User: The target is an HTH cro/C1-type domain-containing protein.

Target sequence: MADDDLDLAIGVRIKELRIARGLTLDELANASAVSRAMISRIERAEASPTASLLSRLCAALGLSLSAFFAEEDEEVSPLARREQQAIWRDPGTGYVRRAVSPPGTESKVDVVEVIFPAGARVIFPPNTASAGMTQHVWLFEGEMEVTHRDLAHRLMPGDCLFMGVGDGHAFHNPGEVSARYSVILDRGRS

Starting minibinder sequence: MDKYLKKLKEQFKPKEQRFAFMSYYLLLENLGDGEKAYKEVIRFVGQGLSIRSVLKKVEDYYLNN

Predicted starting complex, target first:
Amino acid sequence: MADDDLDLAIGVRIKELRIARGLTLDELANASAVSRAMISRIERAEASPTASLLSRLCAALGLSLSAFFAEEDEEVSPLARREQQAIWRDPGTGYVRRAVSPPGTESKVDVVEVIFPAGARVIFPPNTASAGMTQHVWLFEGEMEVTHRDLAHRLMPGDCLFMGVGDGHAFHNPGEVSARYSVILDRGRS
Amino acid sequence: MDKYLKKLKEQFKPKEQRFAFMSYYLLLENLGDGEKAYKEVIRFVGQGLSIRSVLKKVEDYYLNN
């Protein structure tokens, strides 16, 4: 079940890119291995492309999927004001992440601020898609326990722990007040 | 609307939703299970990736090696 607003945005964007590059529907079809009829339906928001099909269209237009969606955004800024920083709340525990670093830059590092409720626990099982990613956990307030490779590390304010992300790990606030810390996440090689 | 898309819509601002939805769809195509796809999006965000970075990571891992 597709989102009608997403399909409309995709169709408009594909058509804009195709026309900007001087391509006919037939030329894009040949370059992407997507039928002319399907491209026409996508441009008119009459079909919802799969992610794989959209990836082929984007590749024929010289874009990755992430770049395709990013080009609907305004200029990339090196400065992210606090009020502009996206907030995400974990549905399971209620902990809050604030995306501190500006989105869309060339940096391979994400900086987040976390407010982690007293007594909360989050477990990240091993995940090969996260292999090569690393993080620094830098505690400012409260206390945190981070378990990695069967070793528990208790952090007090000012402490910083470096660790790999793909090997499974857990965060636990054993204290009675919220913890505030930063995660500096290095995405590593793609 | 897919119940996992509804959950994602509730968690991300409109400008971010396209990245969340596309990450979910790409994972769904490759994992074949809506719950697993949703949980993987949430796992990446919980690890610290922005939702925009989640799409890039998922694309790189599943489509581009």

Expert: All structures and binding effects discussed here are computed predictions, not measurements.

User: The first step is F21Y, in the binder's helix 2. What happens?

Expert: Predicted affinity stays about the same, so the starting design remains the template. Phe21 rests against the target's Asp3 and Leu6, whereas Tyr21 only grazes Leu6. The binder's Arg18 also loses a salt bridge to the target's Asp73. Neither loss seems to cost much.

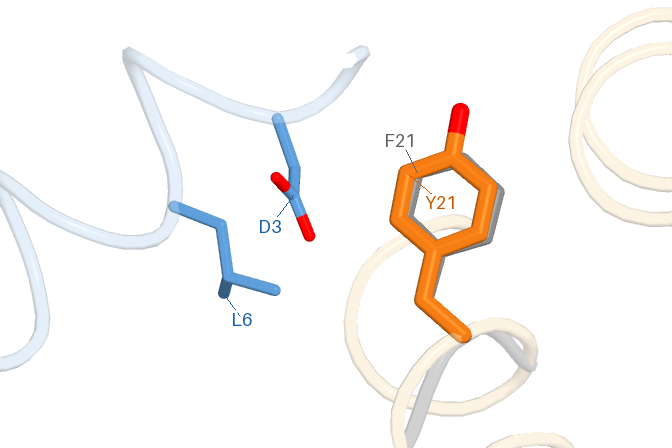
F21Y beside the target's Asp3 and Leu6, with the old side chain gray, the new one orange and target residues blue. Throughout, dashed lines are the polar contacts of just the one model drawn; a bond that most other predictions lack is treated as absent in the text.

User: What does K56D do in helix 4?

Expert: Predicted affinity rises sharply, and this variant becomes the template. Lys56 hardly reaches the target's Ser66, while Asp56 forms a hydrogen bond with it. The binder's Phe19 and Arg52 also settle against that serine. A short carboxylate is a good acceptor for a hydroxyl, and it probably helps seat this part of the binder.

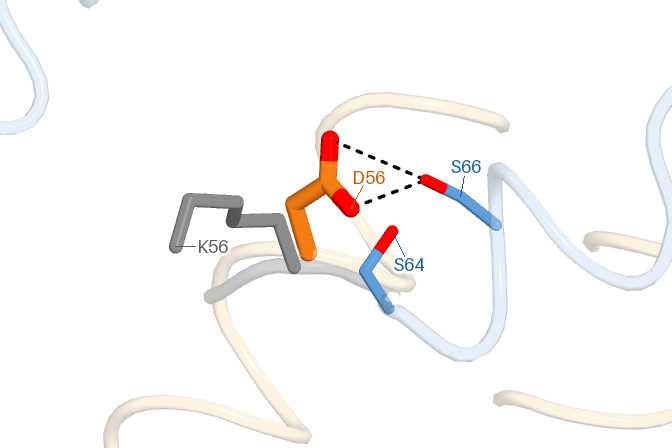
K56D with the target's Ser64 and Ser66.

User: And R52S, one turn earlier in that helix?

Expert: The predicted effect is negative, so Arg52 stays. Arginine lies against the target's Ser66 and Gly104, but serine only brushes those residues and Pro103. It is probably too short to span the gap between the target's helix and loop.

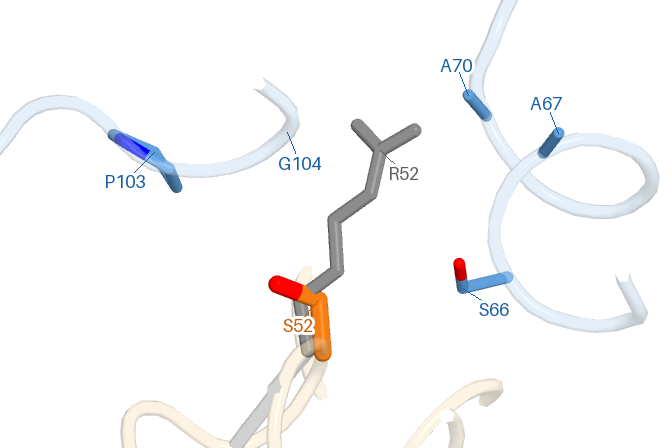
R52S among the target's Ser66, Pro103 and Gly104.

User: How does E59F fare, farther along helix 4?

Expert: Predicted affinity falls steeply, and the mutation is dropped. Glu59 hydrogen-bonds to the target's Ser55 and to the backbone of Leu65. Phe59 touches both residues but can make neither bond. This site appears to need a hydrogen-bond acceptor, which nonpolar contact does not replace.

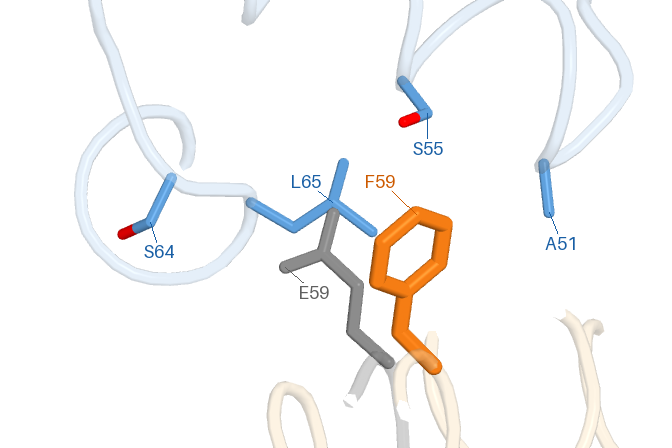
E59F next to the target's Ser55 and Leu65.

User: What about K57F, in the same helix?

Expert: Predicted affinity rises, and Phe57 joins Asp56 in the template. Lys57 hydrogen-bonds to the backbone of the target's Ala129 and touches Met133. The ring gives up that bond but lies against the target's Ala129, Met133, Arg187 and Arg189, while the binder's Phe44 gains contact with Met133. Alanine, methionine and arginine stems offer a largely nonpolar surface, which plausibly suits an aromatic ring.

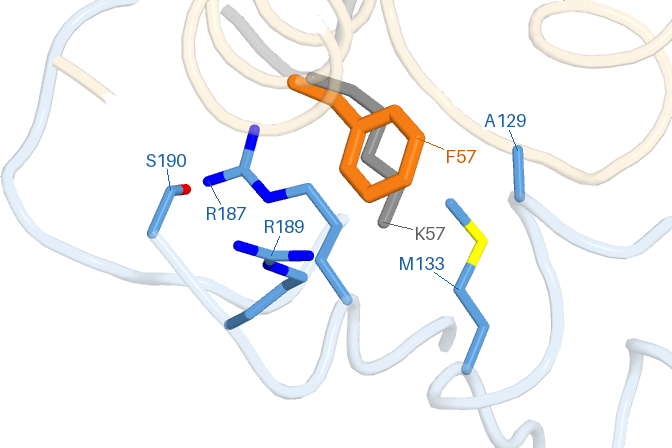
K57F with the target's Ala129, Met133, Arg187 and Arg189.

User: What comes of L63S, near the end of helix 4?

Expert: The predicted effect is neutral, and the template keeps Leu63. Leucine contacts the target's Ser52, while serine makes only a glancing contact with the target's Ser55. A leucine resting on a small polar residue may contribute little to begin with.

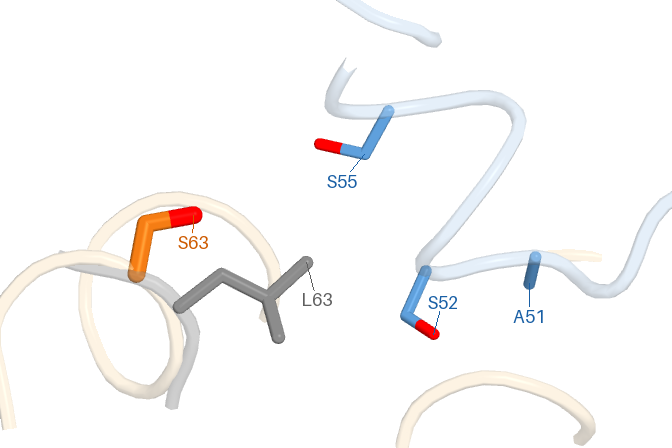
L63S near the target's Ser52 and Ser55.

User: In helix 3, what does R43Q do?

Expert: Predicted affinity holds level, leaving the template as it is. Arg43 lies along the target's Phe124 and Asn127 and hydrogen-bonds to the backbone of Pro125. Gln43 keeps that bond and shifts its contact onto Pro125 itself. The positive charge seems dispensable.

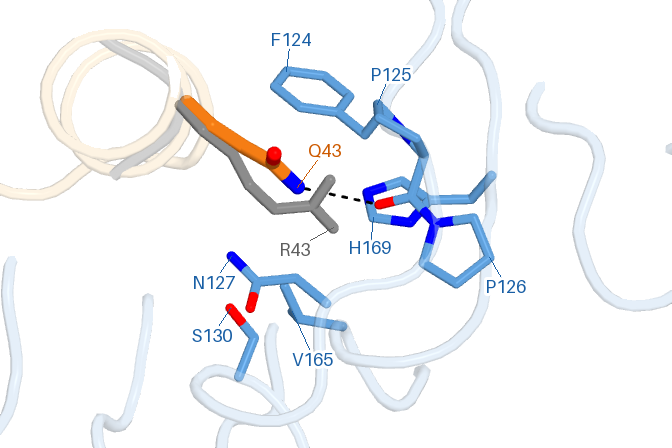
R43Q beside the target's Phe124, Pro125 and Asn127.

User: The next step is L49V, in the loop between helices 3 and 4. What is the result?

Expert: Predicted affinity falls, so Leu49 is retained. Leucine reaches the target's Asp110, Leu185 and Arg187, but valine reaches only Leu185. Hydrogen bonds also disappear nearby, including one from the backbone of the binder's Ser50 to the target's Asp110. Valine is likely too short to fill this space.

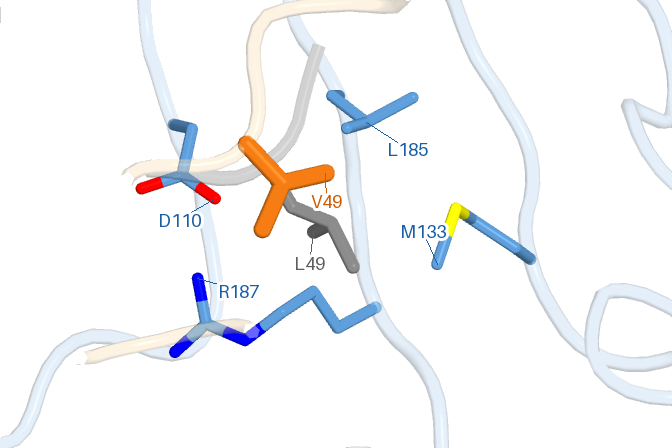
L49V among the target's Asp110, Leu185 and Arg187.

User: And the same substitution in helix 2, L26V?

Expert: Here the predicted effect is positive, and Val26 enters the template. Both leucine and valine sit against the target's Ala51, and the binder's Glu29 gains contact with the target's Ser52. The smaller side chain may let the helix settle more snugly, though so modest a change in contacts does not fully explain the gain.

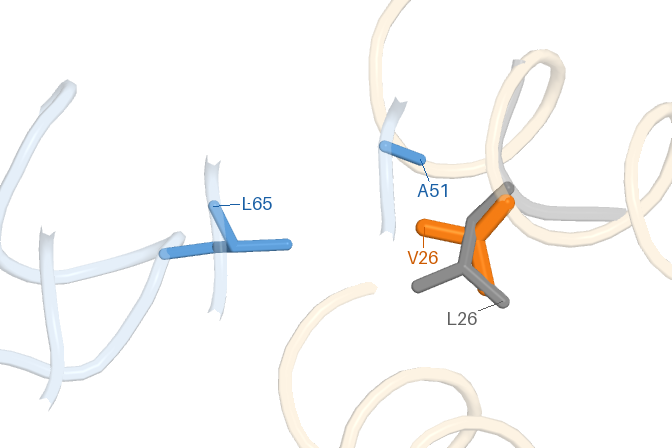
L26V with the target's Ala51 and Leu65.

User: What happens with R43I in helix 3?

Expert: There is no appreciable change in predicted affinity, and Arg43 stays. Isoleucine only skims the target's Phe124 and Asn127, and it lacks arginine's hydrogen bond to the Pro125 backbone. Together with the glutamine variant, this suggests that position 43 contributes less than its contacts imply.

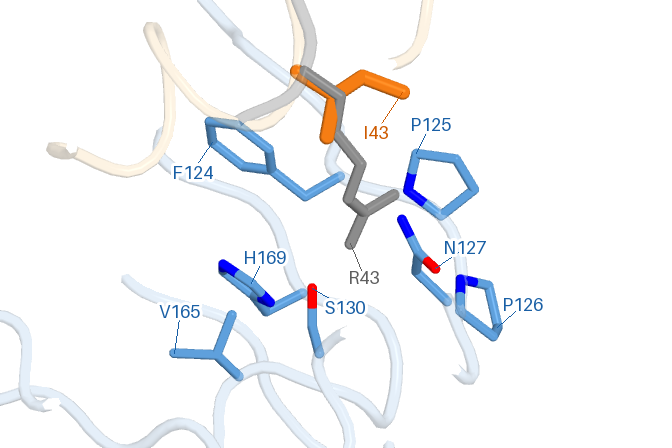
R43I near the target's Phe124, Pro125 and Asn127.

User: How about L55Q, in helix 4?

Expert: The predicted effect is strongly negative, so the template keeps Leu55. Leucine nestles against the target's Leu65 and Ser66, whereas glutamine finds no lasting contact. The binder's Met22, Leu49 and Arg52 lose contacts too. A polar amide is probably a poor partner for the target's Leu65, and the disturbance seems to spread across the interface.

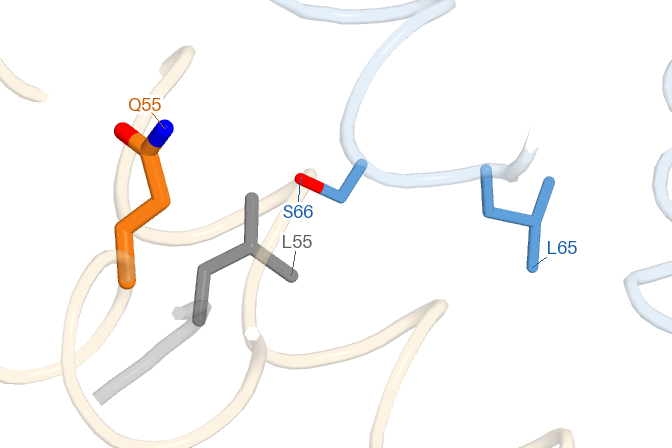
L55Q beside the target's Leu65 and Ser66.

User: What does Q47Y do in helix 3?

Expert: Predicted affinity is essentially unchanged, and the mutation is not carried forward. Like glutamine, tyrosine touches the target's Phe124 and hydrogen-bonds to Ser130, and it also reaches Met133 and Val165. However, the binder's Arg43 loses contact with Phe124, and its Met22 with the target's Leu54. Gains and losses may cancel.

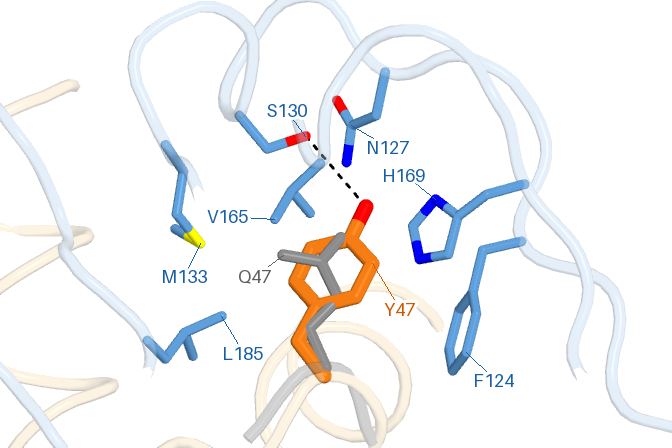
Q47Y among the target's Phe124, Ser130, Met133 and Val165.

User: And E29T, in helix 2?

Expert: Predicted affinity falls, and Glu29 remains. Glutamate hydrogen-bonds to the backbone of the target's Ala51 and Ser52, as well as to the Ser52 side chain. Threonine makes no stable contact, and the binder's Val26 comes away from Ala51. Backbone amides at the start of a helix often welcome a carboxylate, and threonine presumably lacks the reach and charge to engage them.

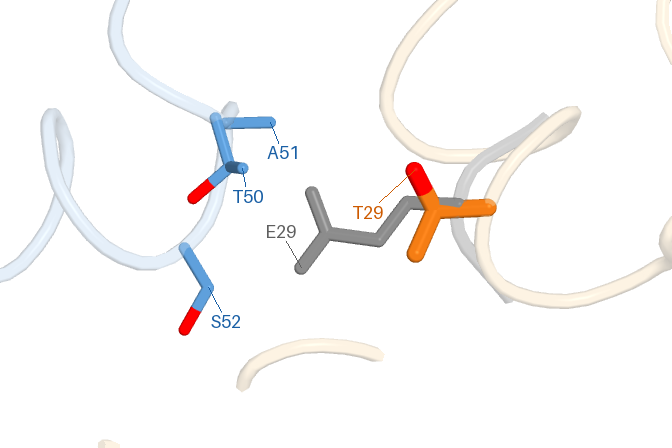
E29T with the target's Thr50, Ala51 and Ser52.

User: What is the outcome of L55H in helix 4?

Expert: Predicted affinity falls by a wide margin, so Leu55 stays. Histidine preserves leucine's contacts with the target's Leu65 and Ser66 and even adds a hydrogen bond to Ser66. Elsewhere, the binder's Glu59 loses its bond to the target's Ser55, and the binder's Met22 and Leu49 lose contacts. Since glutamine also fares badly, leucine's shape and nonpolar character probably matter more than simply touching this patch.

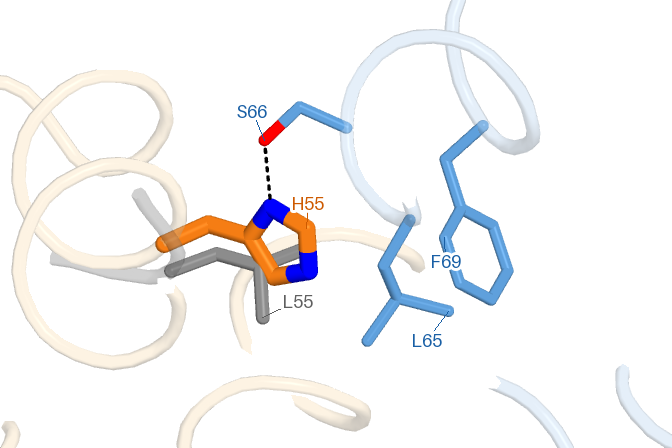
L55H next to the target's Leu65, Ser66 and Phe69.

User: What about G46R, in helix 3?

Expert: The predicted effect is about neutral, and the template keeps Gly46. Glycine's backbone hydrogen-bonds to the target's Tyr95 and Arg97. Arginine keeps only the Tyr95 bond, but adds a salt bridge to the target's Asp90 and lies against Trp88, Tyr95, Val122 and Phe124. The lost bond and the cost of immobilizing a long side chain may offset these additions.

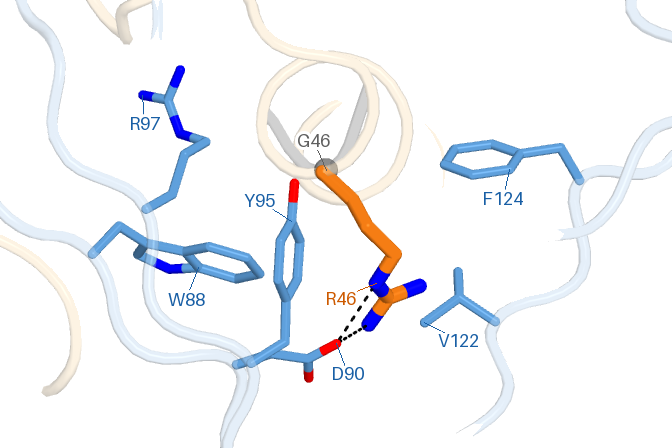
G46R among the target's Trp88, Asp90, Tyr95, Arg97 and Phe124.

User: How does the loop mutation L49M fare?

Expert: Predicted affinity holds steady, and Leu49 stays. Methionine keeps leucine's contacts with the target's Leu185 and Arg187, trading Asp110 for Met133. Set beside valine, it suggests that this position needs a nonpolar side chain long enough to reach Arg187 as well as Leu185.

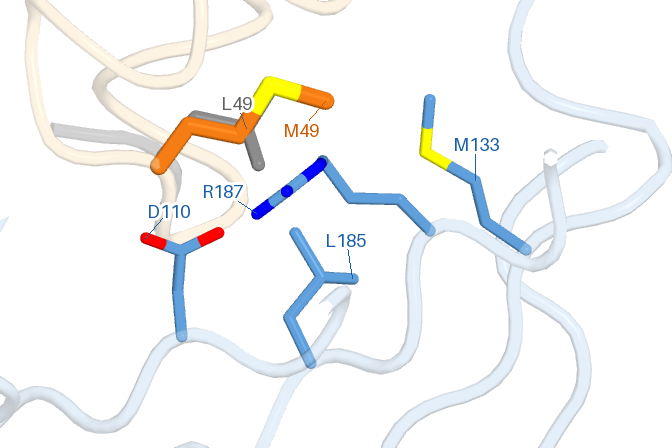
L49M with the target's Asp110, Met133, Leu185 and Arg187.

User: And S53N, early in helix 4?

Expert: Predicted affinity scarcely moves, so the template is unchanged. Asparagine retains serine's hydrogen bond to the target's Asp110, adds one to the Gly104 backbone, and touches Pro103 and Arg187. Meanwhile, the binder's Leu49 and Arg52 lose contact with the target's Asp110 and Ser66, respectively, which may balance the gains.

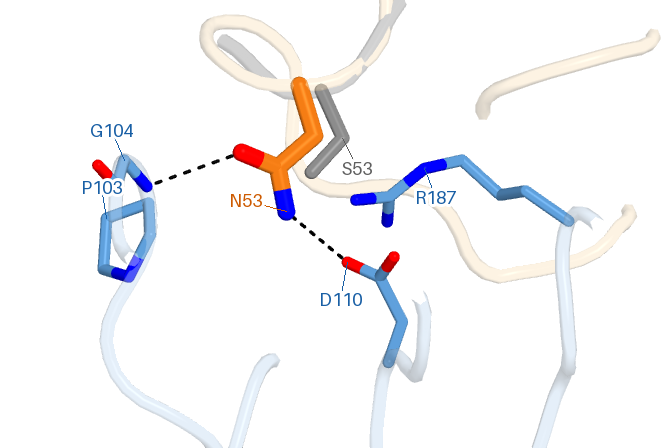
S53N near the target's Pro103, Gly104, Asp110 and Arg187.

User: Which design ranks highest overall?

Expert: It is the variant carrying L26V, K56D and K57F: MDKYLKKLKEQFKPKEQRFAFMSYYVLLENLGDGEKAYKEVIRFVGQGLSIRSVLDFVEDYYLNN

Its predicted affinity is far above that of the starting design, and its interface is modelled with confidence.

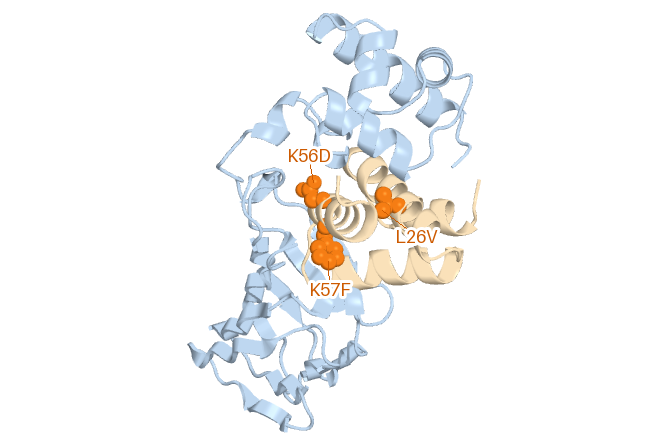
The final complex, with the target pale blue, the binder pale orange and the side chains changed by L26V, K56D and K57F as orange spheres.

User: What does this target want from a binder?

Expert: The predictions favor a close fit between the binder's helix 4 and the target's Ser55, Leu65 and Ser66. On the binder, that means nonpolar Leu55, the hydrogen-bond acceptors Asp56 and Glu59, and a long side chain such as Arg52. They also favor aromatic Phe57 against the target's Ala129, Met133 and Arg187. In helix 2, they prefer compact Val26 and the carboxylate of Glu29, facing the target's Ala51 and Ser52, and at loop position 49 they prefer leucine or methionine.

Binder positions 21, 43, 46, 47, 53 and 63 tolerate the mutations tried, with no predicted gain even where contacts are added. The changes to avoid, according to the predictions, are shortening the binder's side chains at 29, 49 or 52, returning to lysine at 56 or 57, putting a polar residue at 55, and replacing the acceptor at 59 with a nonpolar ring.